Refining a nanobody against a Corallococcus STAS/SEC14 domain protein

The starting design is a 113-residue nanobody with no reliably predicted way of sitting on its target, a STAS/SEC14 domain-containing protein from Corallococcus. All structures and effects on binding here are a model's estimates, not measurements.

Target sequence: MAVLREWVFGTQRVSLEDSDILWIKVRGAFSETDVRELVDLFHELEAGPDKPLYLVADLSTSEGLSVAPRKYLAKHLSPTWFRAVCFFGAKRTHREVLRALVAVVNFTSGTRVEAEFVDSEARARAWLESHRRRQQAAPR

Starting nanobody: DVQLVESGGGLVQPGGSLRLSCAASESIFSGYFMAWYRQGPGEQRELVAVIFSDGLALYADSVKGRFTISRDNAKNMVYLLMSNLRPEDTAVYYCNRDPSSPWGQGTQVTVSS

The two are predicted to dock like this:
């Protein structure tokens, strides 16, 4: 498994692994500028139904999302970008904000983006590998 | 035993207003986002508005500027103030924290001349 590309948005570090796994390390507050850059990155990577991405976010050093970045995500996030999403290391209050965003996206889109919350990077990687294997073995 | 009770629906003319209320148990409400959904005749249930535990509100485009969601955390209450109502707003309205939780009975809103 190889990191193909890396980006830095403010204090946030983003990397692409194996062409379809986007890792985000969040440090501090994820600003509206950072969220705009992240949305632009999904467009640059051409994320969508033909090329869905896994998103894995390390929230262990996150200070959360304030009003402006939450509004921007709610308006511009596309569920078709994602094969599945995994978050780890989040404080409870940050986890509940993300659960709300996922629930809104899933309900309004009629699609079901699978999202998982785990305690560590090791568990996130295990979940990702299990999910990938289930996708490859799915019946027709 | 009932964990969600919606109220405040009724019959109203186009352009009118209604205020819906939702009483929720503390176990459903405390620390969680809450939302209003609606289901019109022959339609699928759709999200109308979301309010986070810190008071940030998000709205479906179809109701933005006309509806206001609010919450009272001390009373475990969620409200939906609906203004400038249209016939297409006719639906049963439900509150819930997320679609996987059990639904209440809902409250009927009917907008007709």
């Amino acid at each position: 498994m190889a990191v193909l590309r890396e980006w830095v948005f403010g204090t946030q570090r983003v990397s692409l692994e194996d062409s379809d796994i986007l890792w985000i390390k969040v440090r501090g507050a994820f600003s509206e500028t950072d969220v705009r850059e992240l949305v632009d990155l999904f467009h640059e990577l051409e994320a969508g139904p033909d090329k869905p991405l896994y998103l894995v976010a390390d929230l262990s050093t996150s200070e959360g999302l304030s009003v402006a970045p939450r509004k921007y995500l709610a308006k511009h996030l596309s569920p078709t970008w994602f094969r599945a999403v995994c978050f780890f290391g989040a404080k409870r209050t940050h986890r509940e904000v993300l659960r709300a965003l996922v629930a809104v996206v899933n309900f309004t889109s009629g699609t079901r983006v699978e999202a998982e919350f785990v305690d560590s990077e090791a568990r996130a990687r295990a979940w990702l590998e299990s999910h990938r294997r289930r996708q490859q073995a799915a019946p027709r | 035993d009932v964990q969600l009770v919606e109220s405040g629906g009724g019959l109203v003319q186009p352009g009118g207003s209604l205020r819906l209320s939702c009483a929720a148990s503390e176990s459903i409400f405390s620390g969680y986002f809450m939302a209003w959904y609606r289901q019109g005749p022959g339609e699928q249930r759709e999200l109308v508005a979301v309010i986070f535990s810190d008071g940030l509100a998000l709205y479906a485009d179809s109701v933005k500027g006309r509806f206001t969601i609010s919450r009272d955390n001390a009373k475990n209450m969620v409200y939906l103030l609906m203004s400038n109502l249209r016939p297409e707003d006719t639906a049963v309205y439900y509150c819930n924290r997320d679609p996987s939780s059990p639904w209440g009975q809902g409250t009927q809103v009917t907008v007709s001349s």

Numbering runs sequentially along each chain, not by an antibody scheme. Each round makes one swap in the nanobody and compares it with the parent sequence, the best design so far.

The first swap, F33L in CDR1, is likely detrimental to binding. Leucine keeps the position hydrophobic but gives up the aromatic ring. Neither version docks convincingly, so contacts cannot explain the difference.

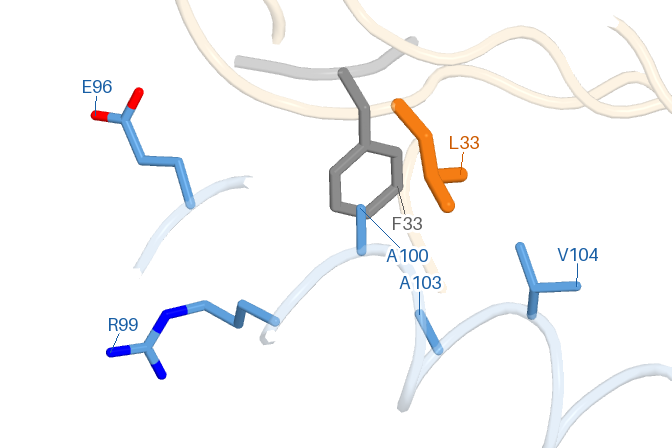
F33L near target E96, R99, A100, A103 and V104, with the old side chain gray, the new one orange and target residues blue. Each close-up shows one of several predicted models, with close polar atoms joined by dashes; the discussion ignores those that don't recur across predictions.

The F52Y variant, changed in CDR2, performs worse than the parent sequence in prediction. It adds a hydroxyl to the ring, but with both placements uncertain, no particular contact can be blamed.

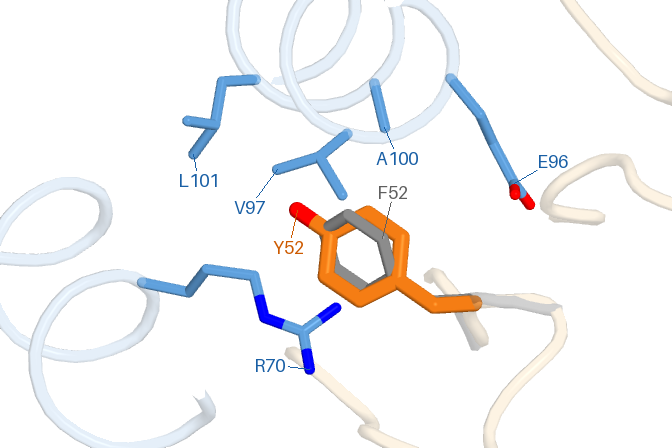
F52Y near target R70, E96, V97, A100 and L101.

If D54S were made in CDR2, binding would probably be compromised. Serine removes a negative charge, though again there is no dependable structure to interpret. The starting design remains the parent sequence.

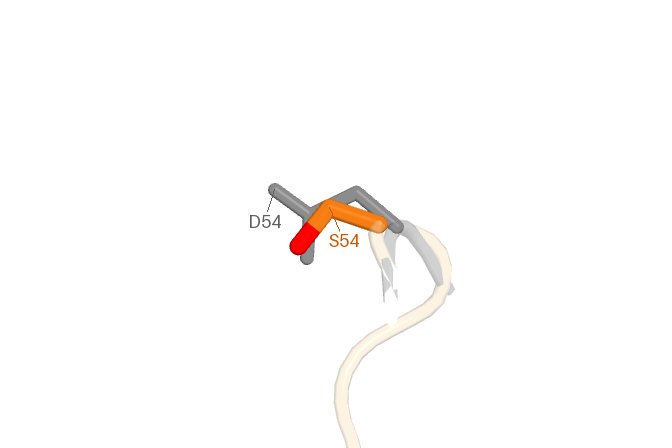
D54S, with the old binder laid onto the new pose and no target residue close enough to draw.

With G31K in CDR1, predicted affinity rises. The nanobody now settles into a credible position, with the lysine just brushing target R92 and E96. Such light contact hardly explains the gain. A positive charge near E96 may help, or replacing flexible glycine may steady the loop. G31K is carried forward.

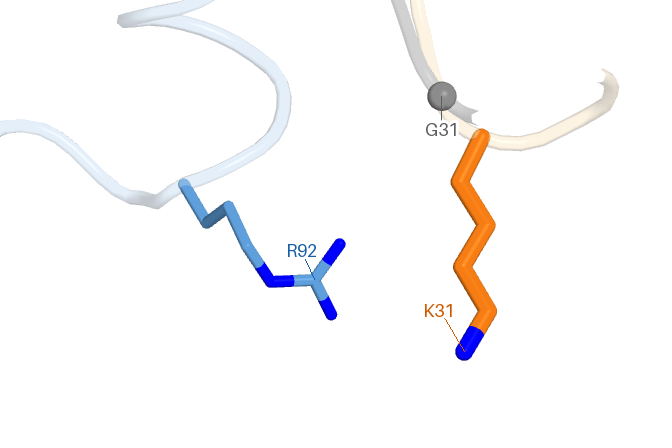
G31K beside target R92.

F52W is likely to be severely detrimental to binding. In the new parent sequence, F52 nestles against target R70, V97, A100 and L101, and with tryptophan the docking becomes uncertain. Since tyrosine also fared worse, this largely hydrophobic patch seems to suit a plain phenyl ring with nothing added.

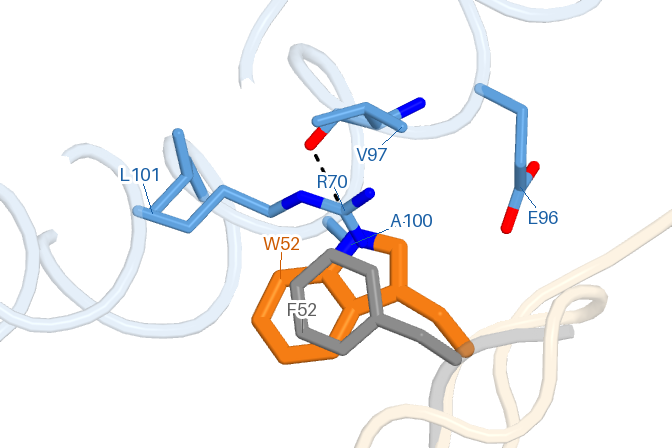
F52W near target R70, E96, V97, A100 and L101.

The L58I variant in CDR2 is predicted to perform on par with the parent sequence. Both side chains rest against target V104, which suggests that this hydrophobic contact tolerates either branching pattern. L58 stays.

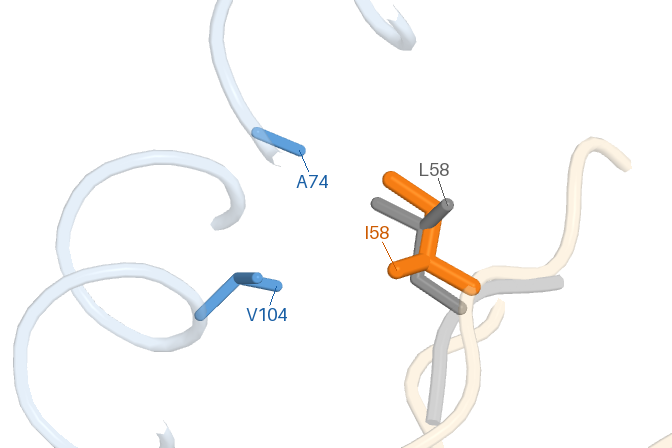
L58I near target A74 and V104.

If Y32H were made in CDR1, binding would probably suffer. Y32 lies against target E96, whereas the histidine variant cannot be placed reliably. The smaller ring may cover that surface less well.

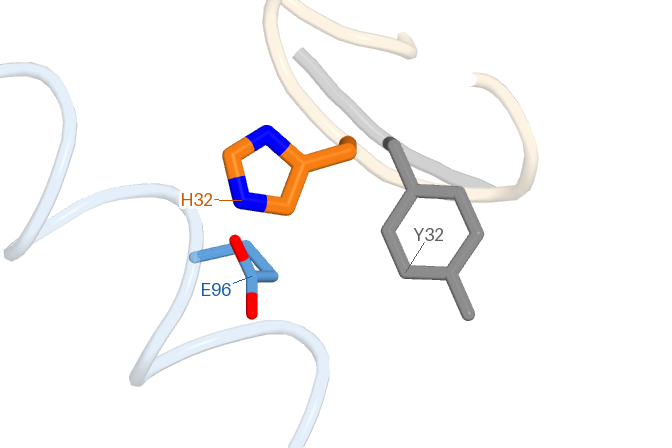
Y32H beside target E96.

With D54L, predicted affinity falls sharply. D54 forms a salt bridge with target R70, which uncharged leucine cannot make, and the model no longer finds a clear binding position. A lost charge pair would also fit the earlier result with serine.

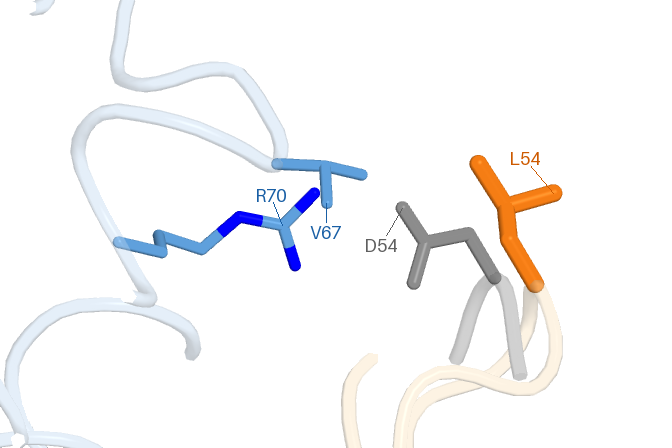
D54L, with the variant laid onto the earlier design's pose, near target V67 and R70.

D54E is likely to be highly detrimental to binding as well. Glutamate keeps the charge but is one carbon longer, and the arrangement that paired D54 with target R70 is no longer dependable. The position apparently needs aspartate's short reach as well as its charge.

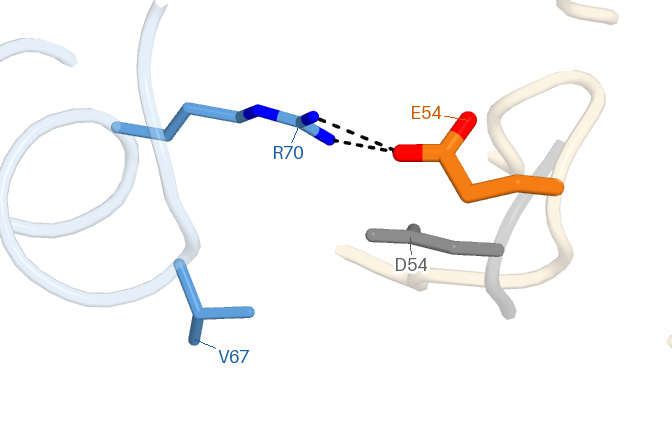
D54E near target V67 and R70.

The F33V variant performs far worse than the parent sequence in prediction. F33 leans on target R99 and A100, while valine leaves the docking unresolved. Together with the leucine result, this suggests that smaller aliphatic groups cannot replace a broad ring against this helix.

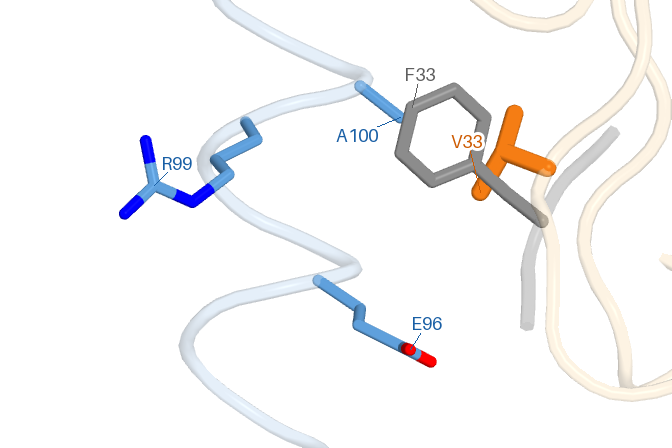
F33V near target E96, R99 and A100.

If D98Y were made in CDR3, binding would probably be badly compromised. D98 forms a salt bridge with target R99, and the tyrosine variant has no trustworthy placement. Losing the charge, adding bulk, or both could be responsible.

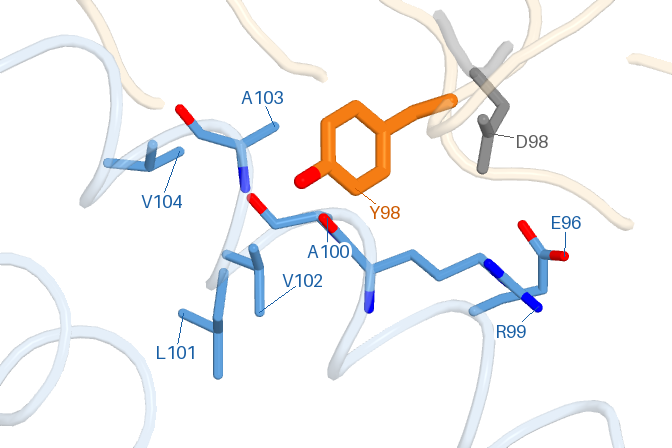
D98Y, with the variant laid onto the earlier design's pose, near target E96 and R99 through V104.

With L56Y in CDR2, predicted affinity falls. L56 tucks against target V67, R70 and K71, where the arginine and lysine offer carbon stems to a hydrophobic neighbor. Tyrosine makes the docking uncertain, perhaps because its rigid ring fits less well.

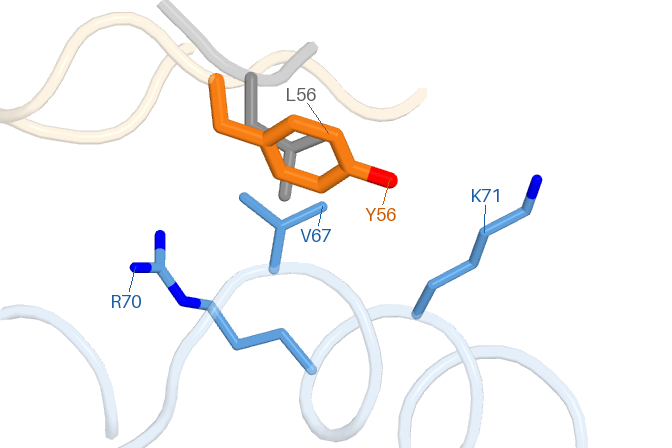
L56Y near target V67, R70 and K71.

V50L in CDR2 is likely beneficial for binding. Valine touches target V104, whereas leucine meets A100, one helical turn away. The longer side chain may fill the space beside that small alanine more snugly. V50L joins G31K in the parent sequence.

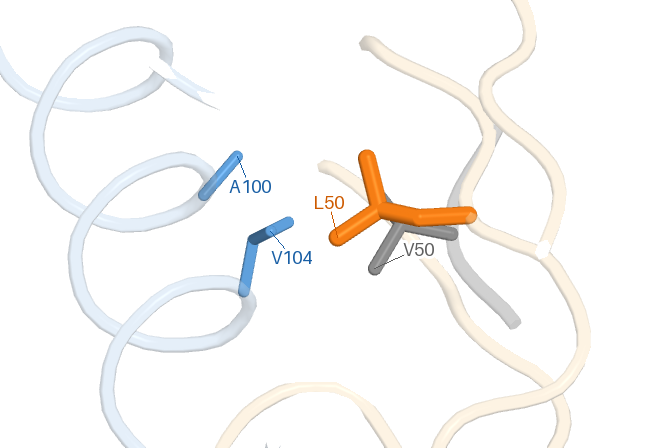
V50L near target A100 and V104.

The F33Y variant is predicted to perform better than this parent sequence. Tyrosine keeps the ring's contacts with target R99, A100 and now also A103, all of which phenylalanine makes in the V50L parent. The new contacts lie elsewhere: nanobody framework residue L47 gains a backbone-to-backbone hydrogen bond with target F107 and rests against T108. The hydroxyl may shift the nanobody's seating a little, though the local contacts do not show how. F33Y is carried forward.

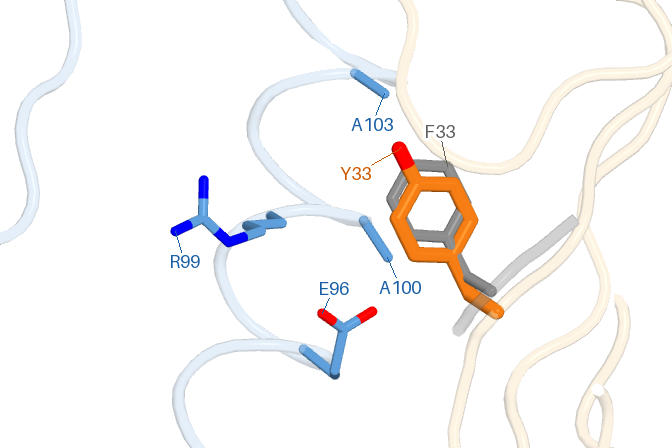
F33Y near target E96, R99, A100 and A103.

If Y32R were made, binding would probably be weakened. Arginine might seem a natural partner for target E96, yet it only grazes the residue that tyrosine lies against. Nanobody L47 also loses its hydrogen bond with target F107 and its contact with T108. As with histidine, tyrosine's shape seems to matter more than a possible charge pair.

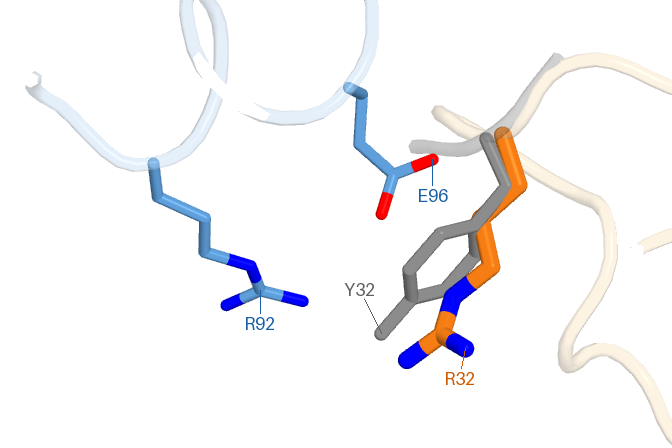
Y32R near target R92 and E96.

With K31G, which restores the original glycine, predicted affinity falls. The lysine by now rests against target R92, while glycine only skims E96. Nanobody Y33 gains contact with E96, including a hydrogen bond involving the backbone, but L47 loses its links to target F107 and T108. Lysine thus appears to remain useful alongside the later swaps.

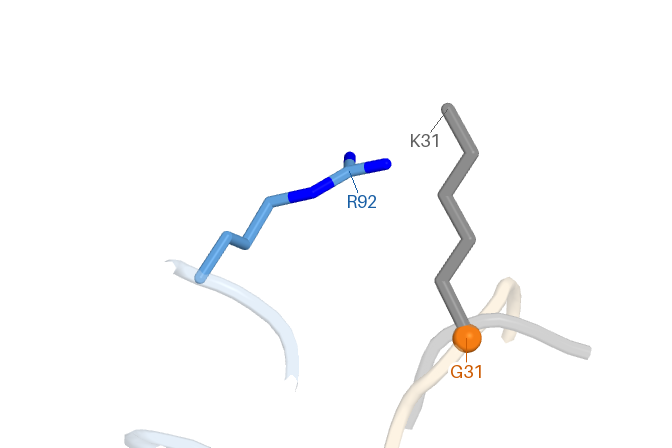
K31G beside target R92.

P99Y in CDR3 is likely to be strongly detrimental to binding. The nanobody's proline sits against target F107, whereas tyrosine meets target R112 instead. Nanobody F52 gains contact with target L101, but L47 again loses its hydrogen bond with F107 and its contact with T108. Compact, rigid proline may help hold this edge of the interface together.

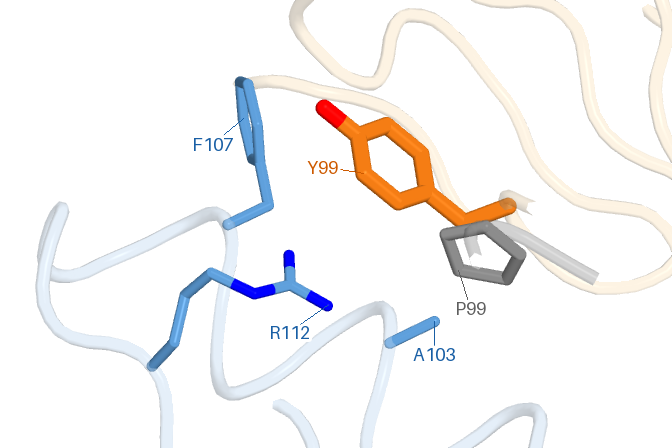
P99Y near target A103, F107 and R112.

The best design overall carries G31K, F33Y and V50L. It is predicted to bind far better than the start, although its modelled interface is only moderately confident.

Final nanobody: DVQLVESGGGLVQPGGSLRLSCAASESIFSKYYMAWYRQGPGEQRELVALIFSDGLALYADSVKGRFTISRDNAKNMVYLLMSNLRPEDTAVYYCNRDPSSPWGQGTQVTVSS

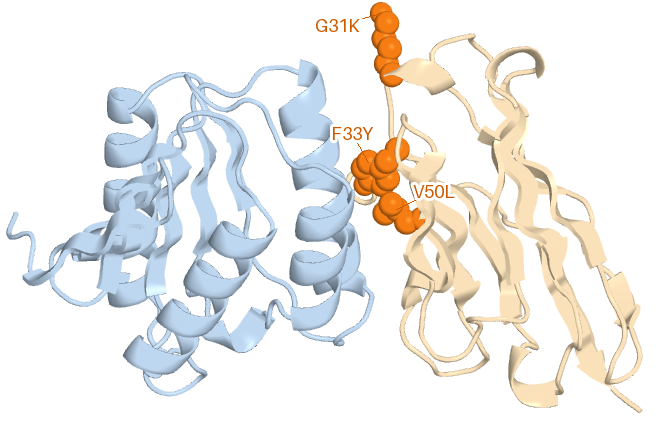
The whole final complex, with the target pale blue, the binder pale orange and side chains that differ from the start as orange spheres.

The predictions favor a binder that covers the target helix from R92 to F107 with well-fitted hydrophobic and aromatic side chains. In CDR1, that means lysine at 31 against target R92, tyrosine at 32 against E96, and tyrosine at 33 across R99, A100 and A103. In CDR2, it means leucine at 50 on target A100, phenylalanine at 52 among R70, V97 and A100, aspartate at 54 paired with R70, and leucine at 56 against V67 and R70. Position 58 accepts leucine or isoleucine.

In CDR3, the predictions favor keeping proline at 99 and aspartate at 98, although the latter's salt bridge appears in an earlier parent sequence and is not among the final contacts. Target F107 is surrounded by nanobody P99 and framework residues Y37, L47 and W103, with L47 also supplying a backbone hydrogen bond. The framework residues were never swapped, so their importance is inferred from contacts alone.

The predictions argue against glycine at 31, histidine or arginine at 32, aliphatic residues at 33, larger rings at 52, and tyrosine at 56, 98 or 99. They also disfavor every replacement tried for D54, even glutamate with its matching charge.